# Reading the interface between a minibinder and a PABS domain

A loop proline, set among leucines and near a cluster of glutamates, marks this site on a PABS domain-containing protein from Actinomycetaceae. Its partner here is a 74-residue minibinder.

Target: MSRKTARGSEFFEIPSGKVEIRWDGALATLYLNGIESSCTNVDDPTSLEFEYMQHATCALDCVIDEAAPVRALHLGGAGCTLPLAWSYLRPKSKQTAVEIDPDLPDLARRVFDLPKSPALSIRIGDGREVMSSFRDSTFNVIVRDTFANGQVPAHLATLECAKIAREKLKDGGLYILNSAHGGDSDARAEIAAISEVFGQVMSIQDPKVGRSGRRGNIIVIGYVGADYPVEDLDRALRRLPLPARVTHGANLTKWRAGTPALRDADIGYKETGAS

Starting binder: GIELLDMHYEAFGRGTRLIRIYYVYVFYEGRPRRYRLRLIFDPDGTVDDVLEFLRRWIEYRRDFHDRAHGRRRR

All structures and binding effects described here are computed predictions, not laboratory measurements.

That proline, target P241, meets F53, R56, W57 and Y60 of the binder's helix. From the binder's third strand, R36 and R38 reach the target glutamates E36, E49 and E51. Each mutant is made from the running best and compared with it, and its substitutions carry forward only if it ranks higher.

## 1. What does A68M do in the helix?

Result: A68M ranks lower and is dropped. The alanine rests against target Y88, whereas the methionine mutant cannot be placed reliably. A long side chain may not fit here.

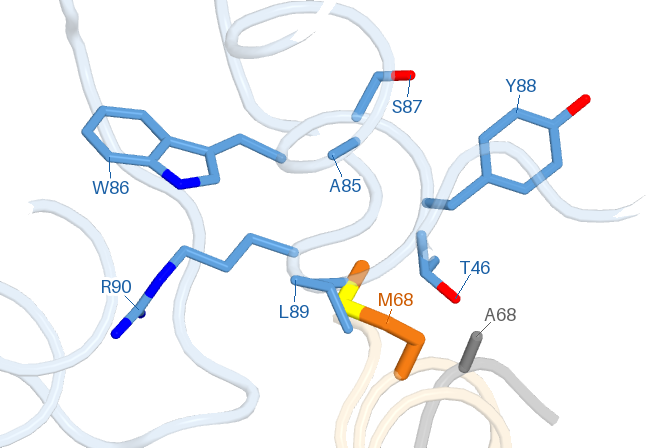
A68M, laid onto the earlier pose near target Y88 and L89, with the old side chain gray, the new one orange and target residues blue. Throughout, dashed lines are the polar contacts of just the one model drawn; the discussion ignores those that don't recur across predictions.

## 2. How does R17Q affect a binder loop?

Result: R17Q is predicted to strengthen binding greatly and is kept. The arginine has no stable partner, while glutamine hydrogen-bonds to the backbone of target R215. Elsewhere, binder F12 and R38 settle against target E36, and binder R34 forms a salt bridge with target D24. Removing a positive charge near target R214 and R215 probably lets the loop approach.

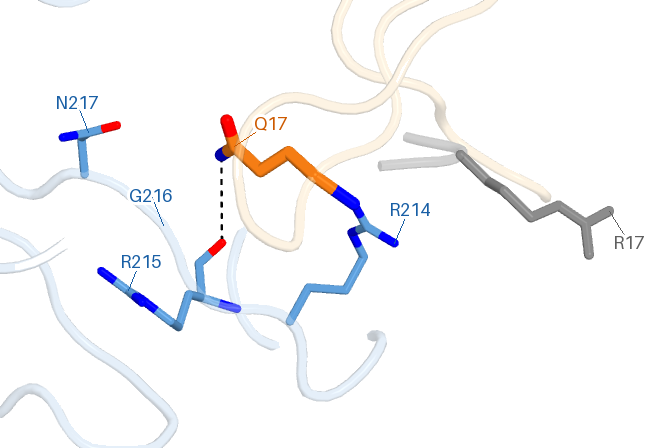
R17Q near target R215 and G216, with the old binder laid onto the new pose.

## 3. What follows from F64M in the helix?

Result: F64M ranks higher and carries forward. Both side chains touch target L89, but methionine meets T46 in place of T57. Binder R14 also gains a salt bridge to target E36. This spot may prefer something less bulky than phenylalanine.

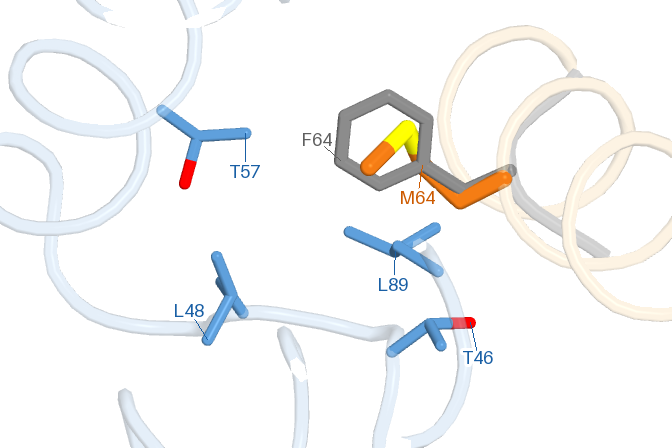
F64M among target T46, L48, T57 and L89.

## 4. How does the third strand respond to I40P?

Result: Predicted binding strengthens with I40P, which joins the running best. Isoleucine only grazes target V209, whereas proline lies against L242. That nonpolar contact seems to outweigh losing the salt bridge between binder R14 and target E36.

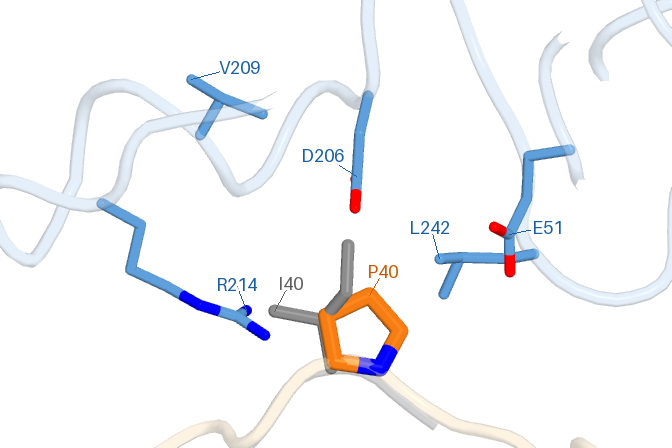
I40P with target E51, V209 and L242.

## 5. What do Q17E and F41D do together?

Result: Q17E with F41D ranks about the same, so neither loop substitution is kept. Binder Q17 by now only brushes target R215 and G216, and glutamate does likewise while also skimming N217. Binder D41 gains a backbone hydrogen bond with target R214, without evident benefit.

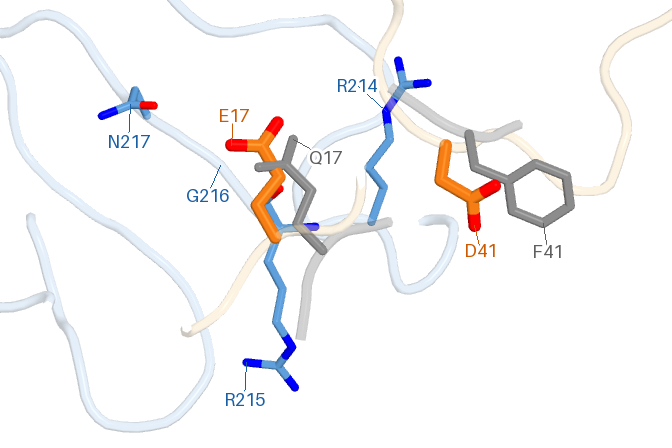
Q17E and F41D beside target R214, R215, G216 and N217.

## 6. What does F41D do alone?

Result: F41D leaves the ranking essentially unchanged. A glancing contact with target R214 again becomes a backbone hydrogen bond, and binder T16 meets target A180. Comparison with the previous mutant suggests that Q17E is also neutral.

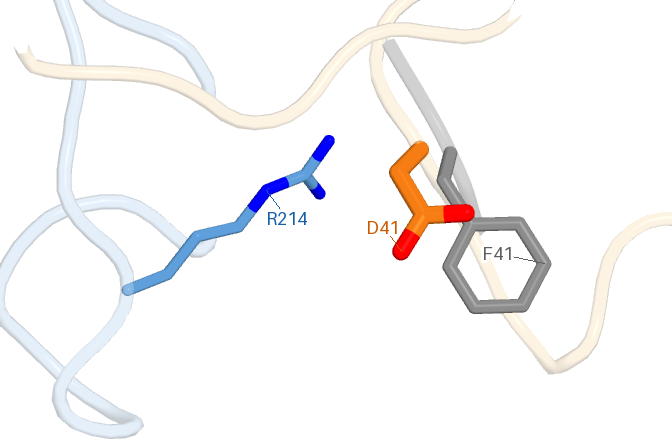
F41D beside target R214.

## 7. What happens with G13D and G45R?

Result: The mutant with G13D and G45R ranks higher and becomes the running best. Neither glycine has a lasting target contact. In the first strand, binder D13 forms a salt bridge with target R215, while the binder's loop residue R45 just reaches target L242.

Binder G15 gains a backbone hydrogen bond to target R215, binder T16 meets target F147, and binder R14 regains its bridge to target E36, although binder R38 no longer nestles against E36. Charge pairing at D13 is a plausible cause, but neither substitution is tested alone.

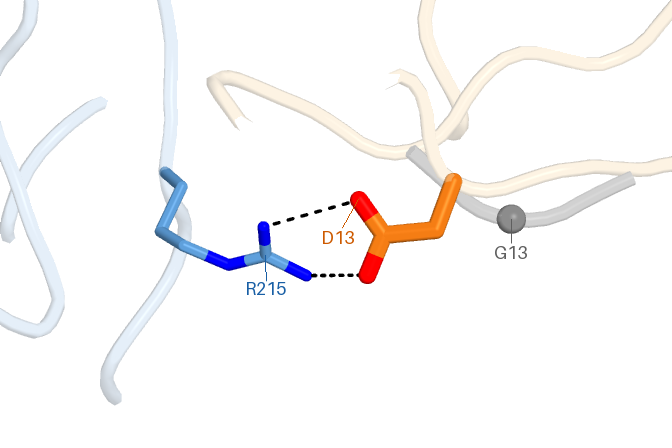
G13D beside target R215.

## 8. How does F41A compare?

Result: F41A makes no appreciable difference to predicted binding. Both residues only skim target R214, and binder P40 gains contact with target E51. With aspartate also tolerated, the ring at binder position 41 appears dispensable.

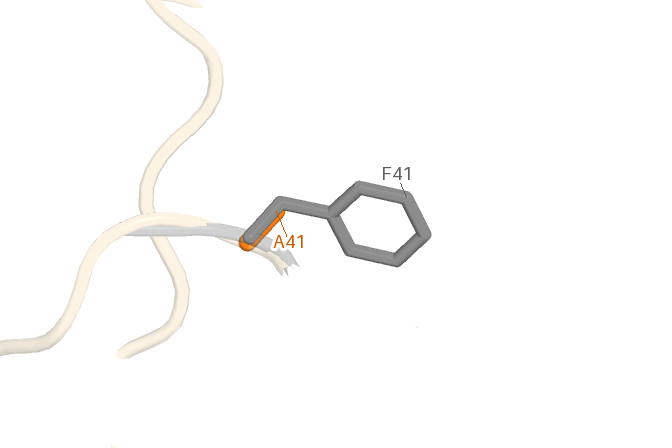
F41A, with no target residue near enough to draw.

## 9. What is the effect of A68V?

Result: A68V ranks level with the running best, so alanine stays. Valine keeps the contact with target Y88 and adds L89. Given the methionine result, there may be room for a short branch but not a long chain.

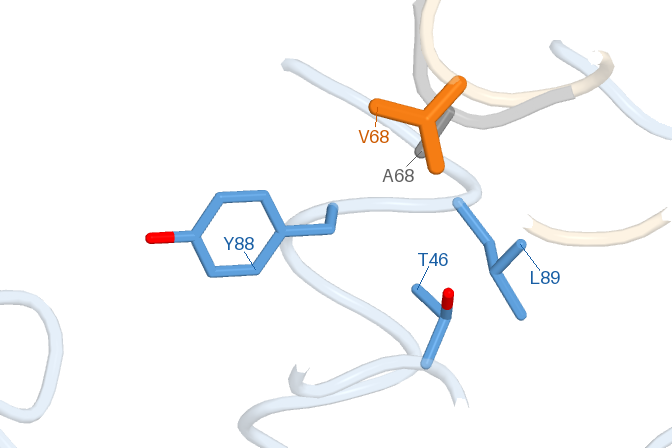
A68V near target T46, Y88 and L89.

## 10. What does R14L change in its loop?

Result: Predicted binding holds steady with R14L. Arginine's salt bridge to target E36 and hydrogen bond to its backbone give way to faint contacts with I35 and E36. Binder F12 also loses E36. New contacts may compensate: binder Q17 hydrogen-bonds to target N217, and binder R38 leans on target E36 and E49.

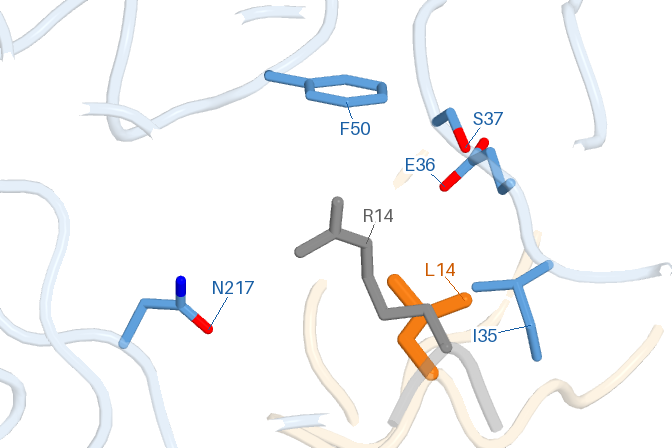
R14L with target I35, E36 and F50.

## 11. How does the helix respond to R67K?

Result: R67K ranks about the same. Arginine forms a salt bridge with target D61, hydrogen-bonds to the E66 backbone and lies along E66 and L89, all of which lysine only brushes. Arginine also sits near target R90, so relief from repulsion may offset the loss.

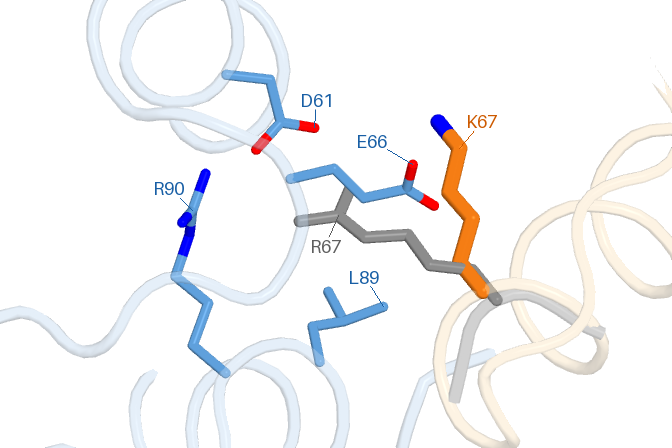
R67K among target D61, E66, L89 and R90.

## 12. What comes of F53Y?

Result: F53Y is predicted neither to strengthen nor to weaken binding. Either ring reaches from the helix to target P241 and L242, so the added hydroxyl seems to matter little.

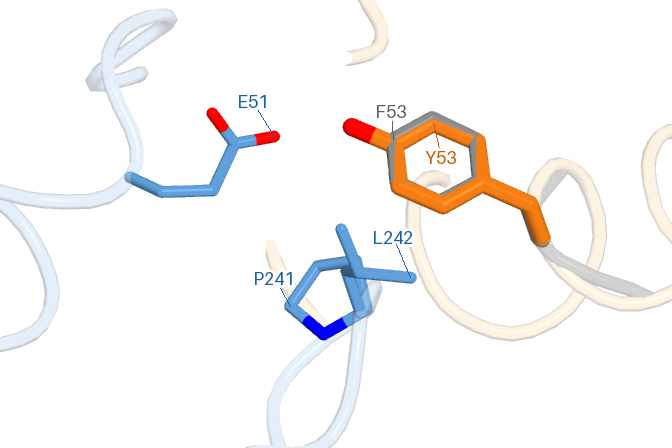
F53Y with target E51, P241 and L242.

## 13. What do R56G and R72T do together?

Result: R56G with R72T leaves the ranking much as it is. In the helix, glycine loses arginine's hydrogen bonds to the backbone of target R238 and L240 and scarcely reaches P241. In the terminal loop, threonine loses the salt bridge to target E66. The contacts do not explain why these losses are tolerated.

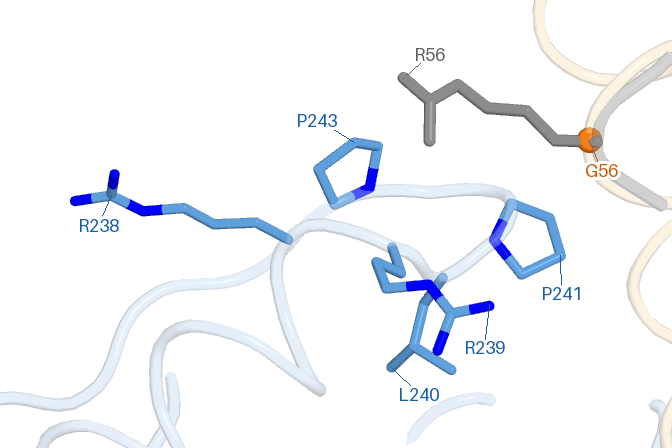
R56G near target R238, L240 and P241.

## 14. What happens with T16D and R38I?

Result: T16D with R38I is predicted to weaken binding sharply, and both are dropped. In the binder loop, D16 keeps threonine's contact with target F147 and its hydrogen bonds to G216 and N217, but rests on N217 instead of A180. In the third strand, I38 touches target C39 and F50 but loses arginine's salt bridges to E36 and E51.

Binder R36 also loses its bridge to target E49. Binder R14 trades its polar bonds with target E36 for packing against E36 and F50, and binder F12 gains target Y31. Leaving the glutamates without partners is the likelier cause, although neither substitution is isolated.

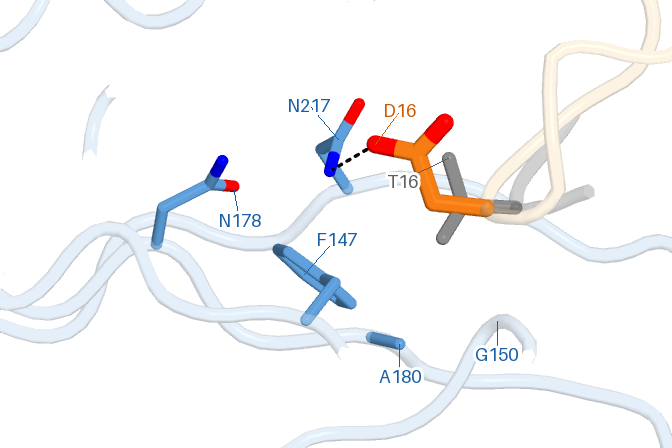
T16D among target F147, A180 and N217.

## 15. How does the first strand respond to F12L?

Result: F12L ranks alongside the running best. Leucine lies against target E36 as phenylalanine does, suggesting that a ring is unnecessary. Binder P40 gains target E51, while binder R14 loses its hydrogen bond to the target's E36 backbone.

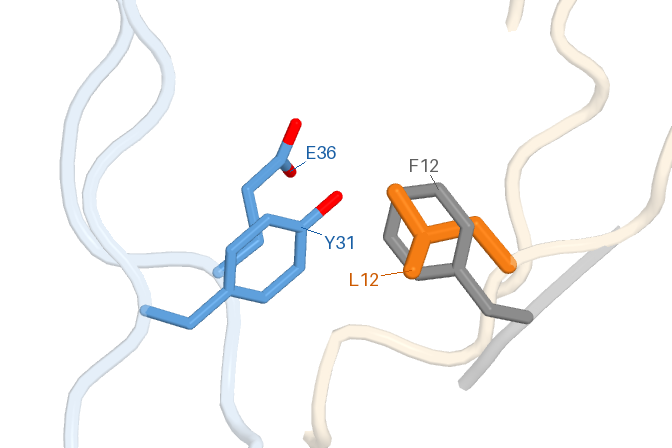
F12L beside target Y31 and E36.

## 16. What does R74D do at the C-terminus?

Result: R74D has no clear effect on predicted binding. Neither residue keeps in touch with the target, which probably explains why reversing the charge matters so little.

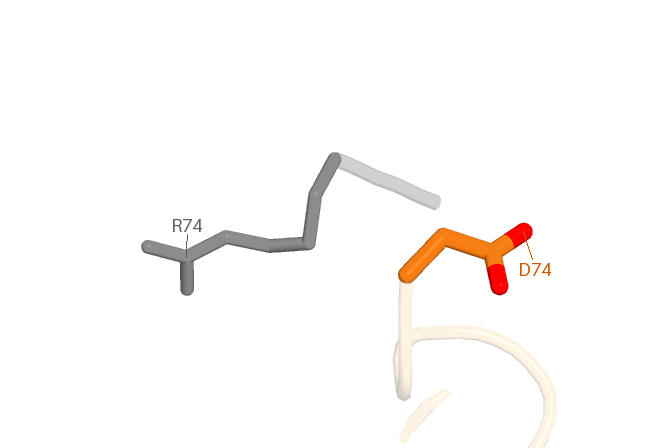
R74D, with the old binder laid onto the new pose and no target residue near enough to draw.

## 17. What is the effect of M64H?

Result: M64H ranks about the same, and methionine stays. Histidine retains target L89 but loses T46. The earlier gain at this position may therefore owe more to removing phenylalanine than to touching T46.

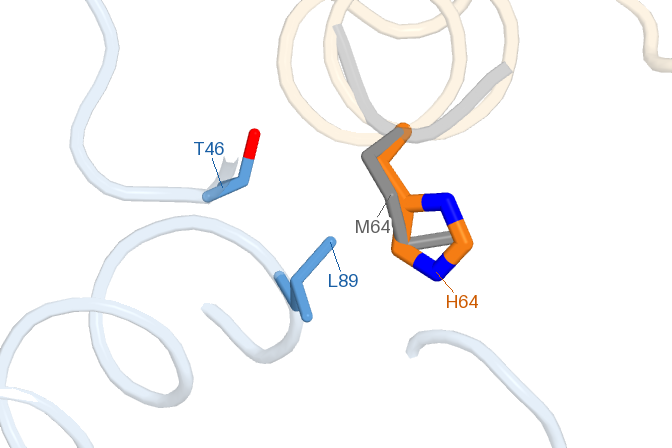
M64H with target T46 and L89.

## What this target wants from a binder

The best design carries G13D, R17Q, I40P, G45R and F64M. It ranks far higher than the start, and its interface is predicted with confidence.

Final binder: GIELLDMHYEAFDRGTQLIRIYYVYVFYEGRPRRYRLRLPFDPDRTVDDVLEFLRRWIEYRRDMHDRAHGRRRR

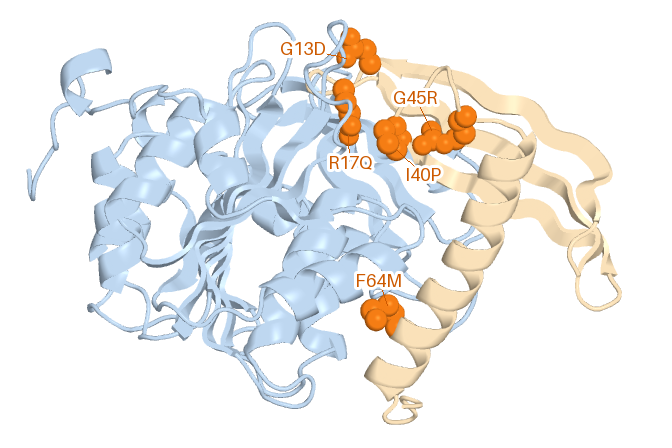
The final complex, with the target pale blue, the binder pale orange and side chains that differ from the start as orange spheres.

The predictions favor nonpolar cover for target P241 and L242, supplied by binder P40 and the aromatic F53, W57 and Y60. Tyrosine serves equally at 53, while 57 and 60 are never varied. Near target Y88 and L89, they favor methionine or histidine over phenylalanine at binder position 64, and alanine or valine over methionine at 68.

They also favor matching local charge. Binder R36 and R38 pair with target E36, E49 and E51, while binder D13, D42 and D44 face the basic patch of target K208, R214 and R215. Beside that patch, binder G15 and T16 hydrogen-bond to the target, and position 17 suits glutamine or, apparently, glutamate.

Besides bulk at 64 and 68, the predictions argue against arginine at binder position 17 and against combining T16D with R38I. Binder positions 12, 14, 41, 56, 67, 72 and 74 tolerate the substitutions tried, so a modelled contact is not always an essential one.